Nanobody variants against the fluorescence recovery protein

The target is the fluorescence recovery protein of Cyanophyceae: MATTQTDGQWSNEERRIAESALKKAYRKETEALIANIRENAANVTQLEDVWQLHDFLSAKRHDIDGKYDDREDFLMFTLSKLIKTGLLDKSDLQGLAADKRAKVTVLTRM

The starting nanobody, numbered sequentially along the chain: DVQLQESGGGLVQAGGSLRLSCAASGSISRFFILGWWRQAPGKEREFVARIYSSGETDLADSVKGRFTISIDSAENTLALQMNRLKPEDTAVYYCFADGLGAYWGQGTQVTVSS

In silico complex, binder last:
Amino acid sequence: MATTQTDGQWSNEERRIAESALKKAYRKETEALIANIRENAANVTQLEDVWQLHDFLSAKRHDIDGKYDDREDFLMFTLSKLIKTGLLDKSDLQGLAADKRAKVTVLTRM
Amino acid sequence: DVQLQESGGGLVQAGGSLRLSCAASGSISRFFILGWWRQAPGKEREFVARIYSSGETDLADSVKGRFTISIDSAENTLALQMNRLKPEDTAVYYCFADGLGAYWGQGTQVTVSS
């Protein structure tokens, strides 16, 4: 049985690999953020410290929500951006088809 | 405002070592991510190394096995130990901190002669 995969399609295995990579990066960042929030909250002494923490958390939530977009249409951009910024390693994508790995590499150069 | 100041850059022969330091004007423990980025002439700024407040680290593939990132809590500094330097490591190295805002240092030049 011959199976022809069209450009840009994600197999079930490829979606699983991408999802796992995204979850890994997400957990590393959010675990560090949670630990950091405990530290900063312990150091709050003035009302201005509270507003500073609020502003930081608001901005960070938007950053995280945009950075880990797992919708299939955006996966290539999401993966390439995370690779470019070091939040993912190229080795985390071992198992994607060679053409997808090549496209991720090209997008990190843009 | 947090101020980051890099030091330790300079000229070194290929195969040599340098240690970069980054001093912060506030407690370094207030940041959930600290790291190093670099920019070579005519290229975009690229990721080098990161350390999370958890102690976990990330290193760019191009520097794995050669560079080590660490925090010196007693000195309140971030460090980058760079060993087995290559001419392609030549760049301005920037300290980066994230937590209560994103902050960049002004950079320190590292030049590796062949």

All structures and binding outcomes here are computed predictions, not measurements.

1. The binder with L100V is predicted to be a weaker hit than the starting design. In CDR3, L100 lies against the target's N40, Q52, L53 and F56. The shorter valine keeps only F56 from that set and picks up A59 as the binder settles in a different position. Leucine's extra reach probably suits this partly hydrophobic patch, and it stays.

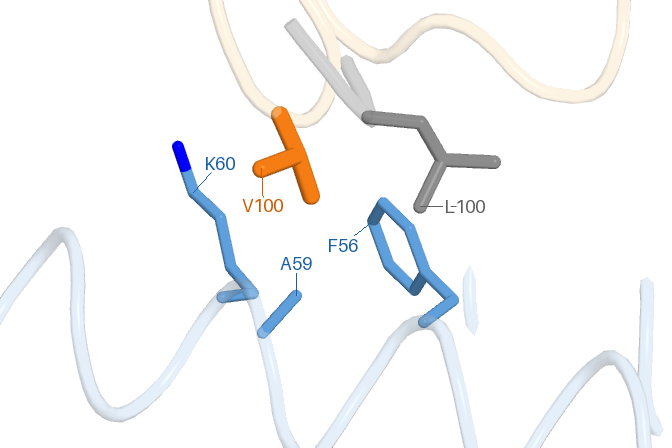
L100V near target F56, A59 and K60, with the old binder laid onto the new pose, the old side chain gray, the new one orange and target residues blue. Throughout, dashed lines are the polar contacts of just the one model drawn; the description keeps to bonds found in a majority of the models.

2. With Y52F+G99A, predicted binding is preserved at about the same level. In CDR2, the ring at 52 keeps the target's K28 but trades A32 for L87. In CDR3, G99 only grazes target F56, and alanine finds no steady partner. The binder shifts, gaining a backbone hydrogen bond to target N36 and losing one to T85. The two effects cannot be separated, and neither substitution is kept.

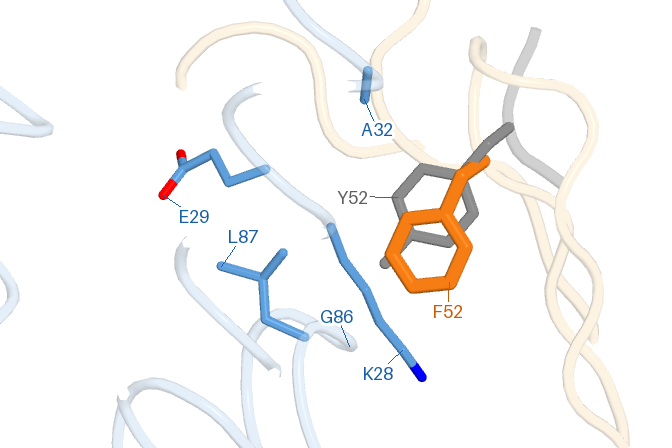
Y52F with target K28, E29, A32, G86 and L87.

3. F32R badly hurts predicted binding. F32 in CDR1 nestles among the target's A32, L33, N36, F56 and K60, whereas the arginine variant cannot be placed reliably on the target. A positive charge is probably unwelcome among these largely nonpolar contacts, especially beside a lysine.

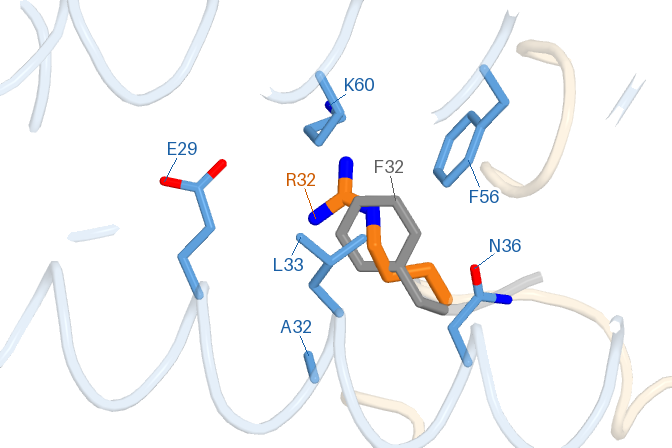
F32R with target E29, A32, L33, N36, F56 and K60.

4. The R50D mutant should bind far less avidly than the starting design. R50 in CDR2 hydrogen bonds to the backbone of target T85 and rests against L87. Aspartate is much shorter and cannot donate a hydrogen bond to a backbone carbonyl, which may be why no dependable complex is predicted.

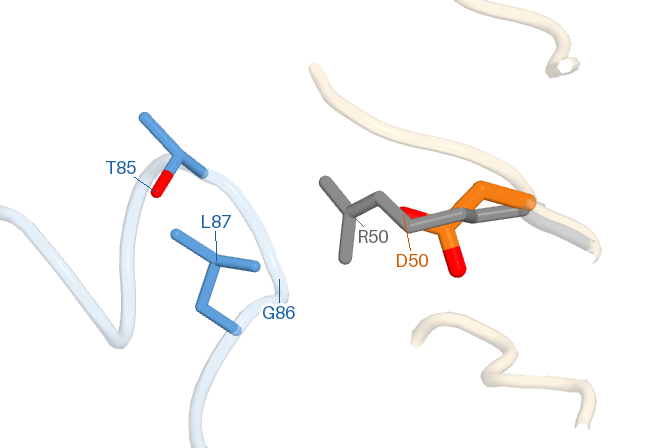
R50D laid onto the earlier design's pose, with target T85, G86 and L87.

5. R50K sharply reduces predicted target engagement. Lysine keeps the positive charge, yet the binding mode again becomes uncertain. Charge alone is evidently not enough: the target's T85 to L87 stretch seems to need arginine's reach and its flat guanidinium group, which offers several hydrogen bond donors.

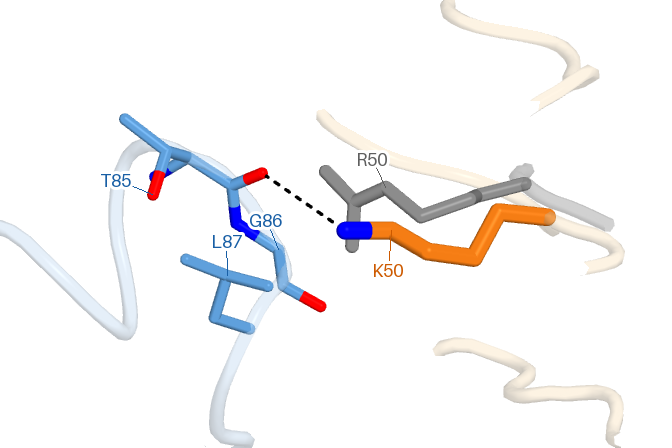
R50K with target T85, G86 and L87.

6. Modelled engagement by the R30S+G99D variant wanes. R30 in CDR1 hydrogen bonds to target N40 and, through the backbone, to N36, while serine only brushes N36. D99 gains a backbone hydrogen bond to target K60, but the binder moves and its R50 loses the bond to target T85. Either substitution could be responsible, and the starting design remains the best so far.

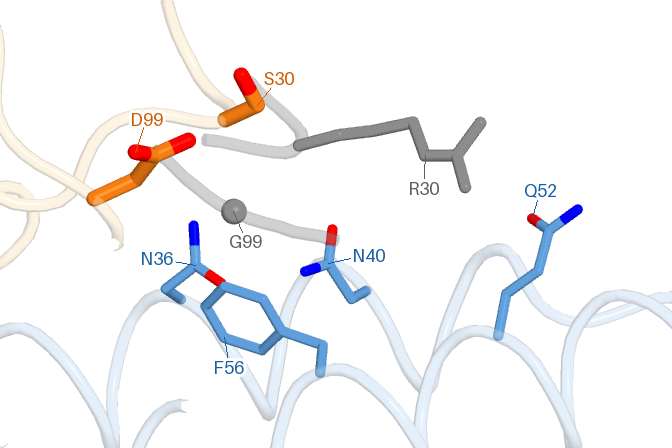
R30S+G99D with target N36, N40, Q52 and F56.

7. The binder with R30S+F32L is a stronger predicted hit than the starting design. S30 again gives up arginine's hydrogen bonds, while L32 touches the same five target residues as phenylalanine did. The binder repositions: its S29 makes a backbone hydrogen bond to target N36, I33 meets target L87, and framework E44 forms a salt bridge with target R109. Its R50 now bonds to the backbone of target G86 instead of T85. A smaller hydrophobic residue at 32 may allow a better fit, though neither substitution is tested alone. Both are carried forward.

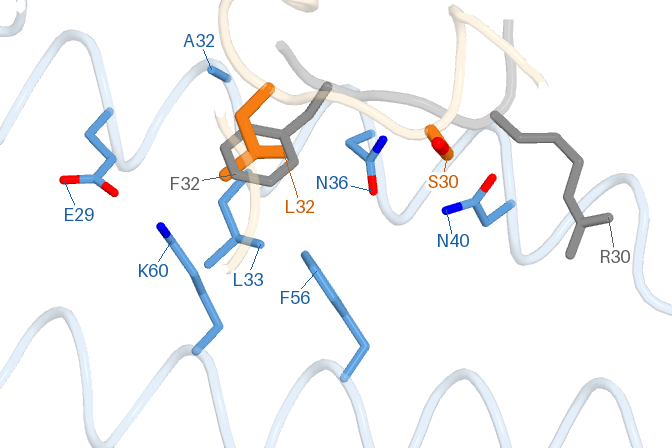
R30S+F32L with target E29, A32, L33, N36, N40, F56 and K60.

8. With R50M+L100V, predicted binding is greatly diminished. Methionine cannot replace the hydrogen bond from R50 to target G86 and makes only glancing contact with G86 and L87. V100 keeps the target neighbors that leucine now has, F56, A59 and K60. The lost hydrogen bond is a plausible cause, but L100V is unfavorable alone in variant 1, so both may contribute.

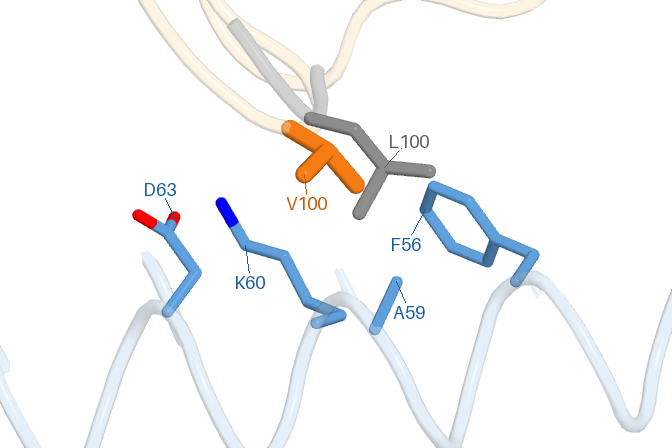
L100V with target F56, A59, K60 and D63.

9. Y52A severely hurts predicted binding. The tyrosine ring covers the target's K28 and A32, whereas alanine hardly reaches A32. The binder's E56 also loses its salt bridge to K28, and its R50 ends up near that like charge. The ring seems both to supply contact surface and to organize the residues around the target lysine.

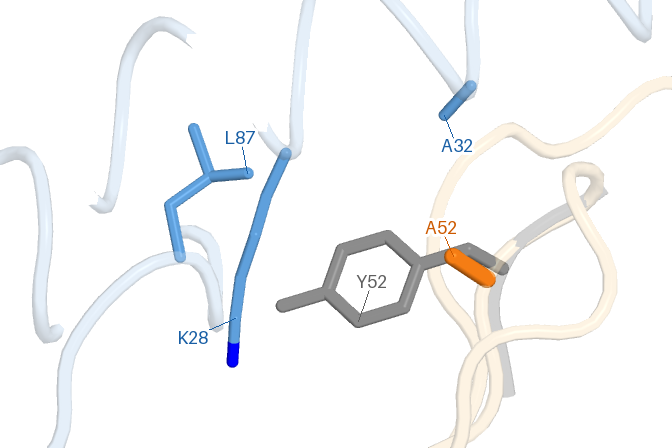
Y52A with target K28, A32 and L87.

10. The R50E mutant should bind far less avidly than the best design so far. With the arginine that bonds to target G86 gone, no trustworthy arrangement of the complex emerges. Glutamate is longer than aspartate but likewise cannot donate to a backbone carbonyl, and the target's acidic D89 nearby may add repulsion.

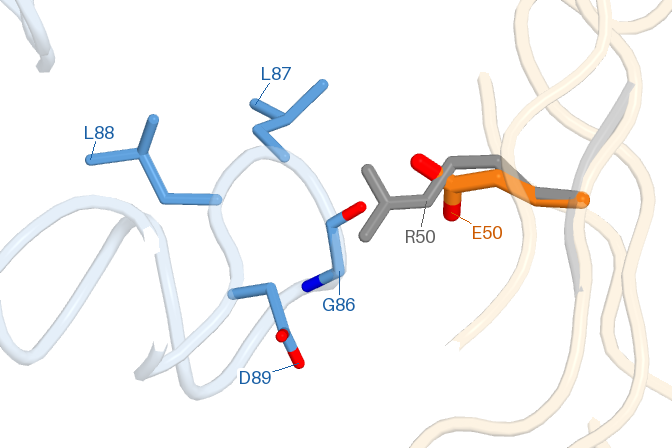
R50E laid onto the earlier design's pose, with target G86, L87, L88 and D89.

11. Y52F improves predicted engagement over the best design so far. Phenylalanine keeps the contacts with target K28 and A32. The binder's R50 gains contact with target G86, although it also approaches the positive K28. Tyrosine's hydroxyl has no evident partner, so removing it may spare the cost of burying a polar group. In variant 2 the same substitution brings no gain, but there it comes with G99A and a different CDR1. Y52F is carried forward.

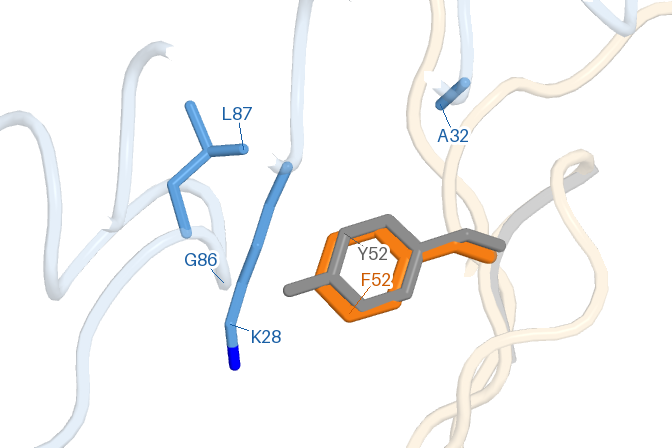
Y52F with target K28, A32, G86 and L87.

12. Predicted engagement by the S53Q+F96T variant falls steeply. In CDR2, S53 hydrogen bonds to the backbone of target A32. Glutamine gives that up to lie along A32, A35 and N36 and bond to E39. In CDR3, threonine loses the contact F96 makes with target T85, while the binder's G99 and L100 lose their hold on target K60 and F56, respectively. The new contacts do not appear to offset these losses, which cannot be assigned to one substitution.

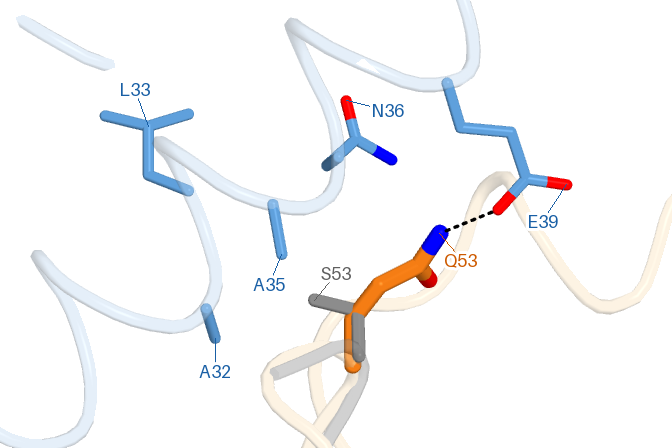
S53Q with target A32, L33, A35, N36 and E39.

13. The binder with F52L is a weaker predicted hit than the best design so far. Leucine still touches target K28 and A32, but the salt bridge from binder E56 to K28 disappears, as it does with alanine. A flat ring probably supports the lysine's long side chain better than a branched aliphatic group does.

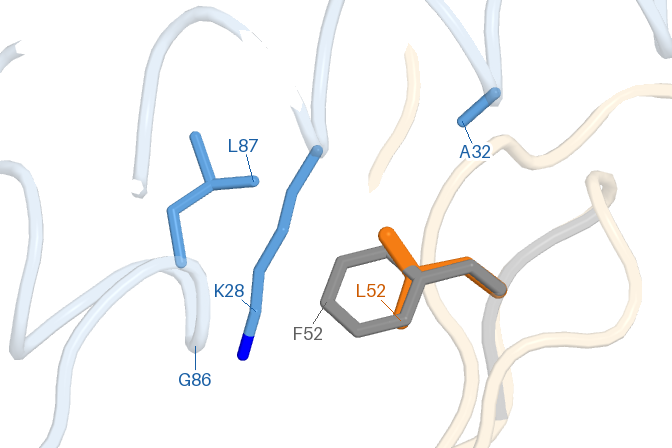
F52L with target K28, A32, G86 and L87.

14. With F52W+L100I, predicted binding is diminished. Tryptophan keeps target K28 and A32 and extends to E29 and L87, while isoleucine retains F56, A59 and K60. The contacts do not explain the decline. The larger ring or the beta-branched residue at 100 may fit less comfortably, and neither is kept.

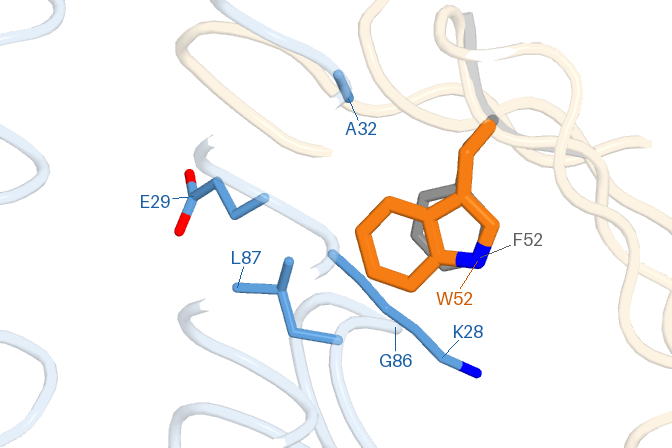
F52W with target K28, E29, A32, G86 and L87.

15. L32S hurts predicted binding. Leucine sits among target A32, L33, N36 and K60, whereas serine offers only a hydrogen bond to N36. The binder's F31 and S53 also gain hydrogen bonds to that asparagine. These exposed polar interactions apparently cannot replace a nonpolar side chain filling the site.

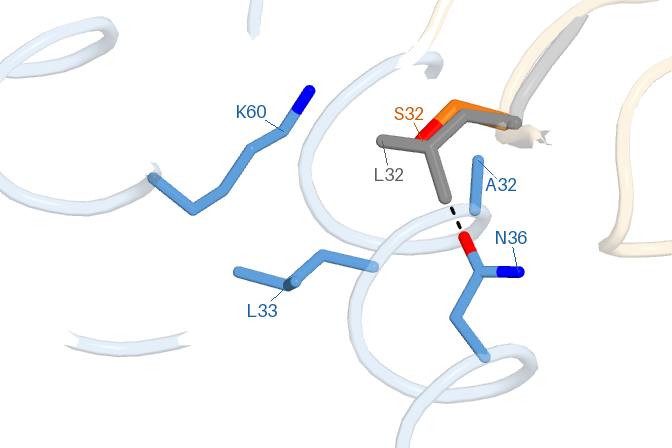
L32S with target A32, L33, N36 and K60.

16. The S53D mutant should bind far less avidly than the best design so far, and its position on the target is unresolved. Serine's small hydroxyl can donate a hydrogen bond to the backbone of target A32. Aspartate cannot, and it would bring a negative charge close to a helix that already carries E31 and E39.

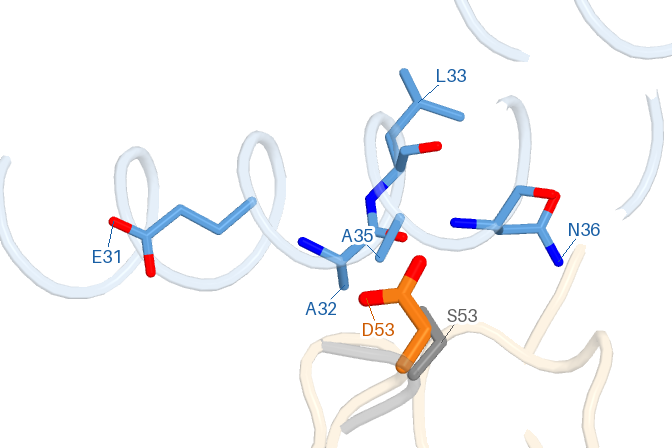
S53D laid onto the earlier design's pose, with target E31, A32, L33, A35 and N36.

17. D98Y improves predicted engagement over the best design so far. D98 in CDR3 forms a salt bridge with target K60 in the starting design, but by this stage it merely skims T85. Tyrosine rests against T85 and hydrogen bonds with target E29, K60, D63 and K67, and the binder's W37 and F96 gain contact with target G86. A long, neutral side chain whose hydroxyl can both donate and accept probably suits this cluster of mixed charges. D98Y is carried forward.

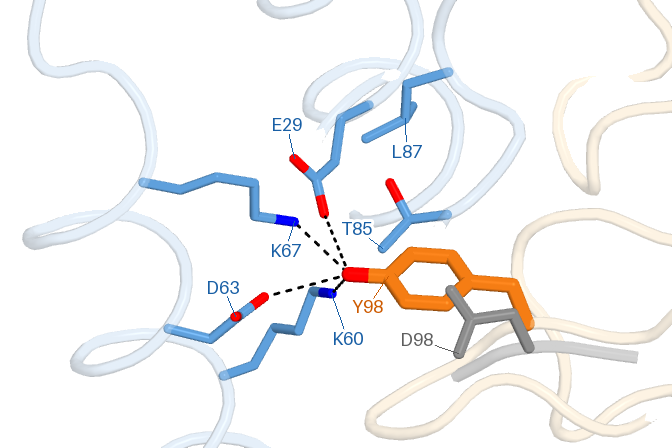
D98Y with target E29, K60, D63, K67, T85 and L87.

18. Modelled engagement by the G99A variant persists essentially unchanged. Both residues hydrogen bond to target K60 through the backbone, so the added methyl group seems tolerated without contributing. Glycine stays.

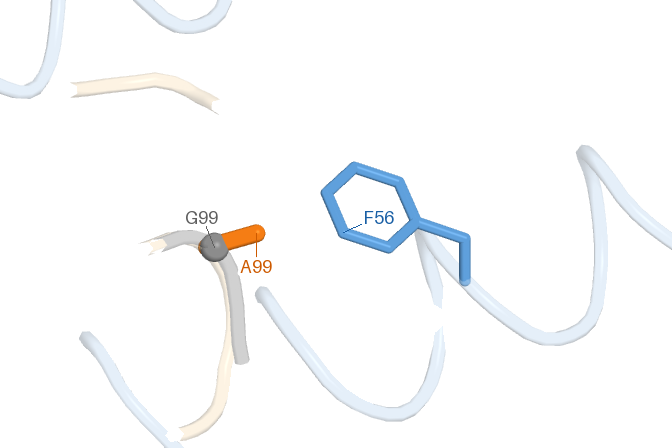
G99A with target F56.

19. The binder with S29A is predicted to be a comparable hit to the best design so far. This CDR1 position bonds to target N36 through its backbone, which alanine does equally well. The hydroxyl appears dispensable, and the substitution is not kept.

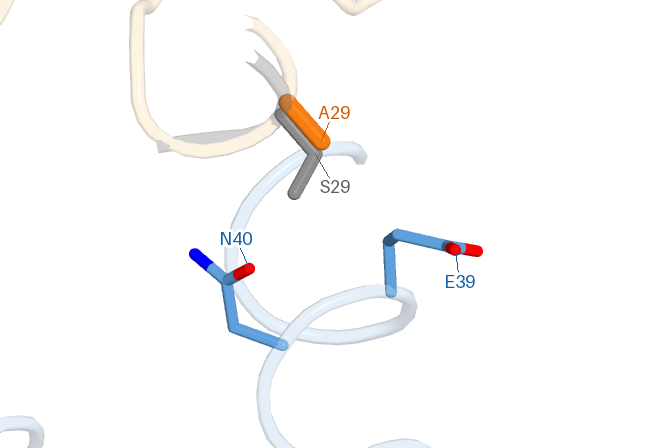
S29A with target E39 and N40.

The best design overall is variant 17, which carries R30S+F32L+Y52F+D98Y. It has a confidently modelled interface and is predicted to bind far better than the starting design.

Its sequence is: DVQLQESGGGLVQAGGSLRLSCAASGSISSFLILGWWRQAPGKEREFVARIFSSGETDLADSVKGRFTISIDSAENTLALQMNRLKPEDTAVYYCFAYGLGAYWGQGTQVTVSS

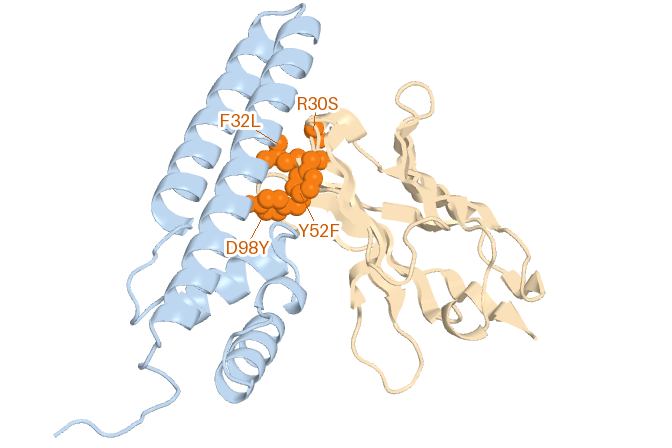
The whole final complex, with the target pale blue, the binder pale orange and the side chains that differ from the start as orange spheres.

The predictions favor a binder that covers the target's helical surfaces at K28 to N36 and F56 to K67 while holding the T85 to L87 stretch. Binder positions 32, 50, 52 and 98 carry much of this interface. Position 32 favors a hydrophobic residue against target A32, L33, N36 and K60, with leucine doing best when paired with S30. Position 50 favors arginine, which bonds to the target backbone at G86. Position 52 favors phenylalanine over target K28 and A32, with binder E56 and D58 pairing with that lysine. Position 98 favors tyrosine reaching into the target's charged cluster.

Around these, the predictions support keeping a small hydrogen bond donor at binder position 53 and leucine at 100. F96 is also worth keeping, though it is never changed alone. Positions 29 and 99 work through their backbones and tolerate alanine. The changes to avoid are a charged or small polar residue at 32, any of the tested replacements for R50, loss of the ring at 52, aspartate at 53 and valine at 100. Extra contacts alone do not ensure better predicted binding, particularly when they come at the cost of nonpolar packing or a hydrogen bond to the target backbone.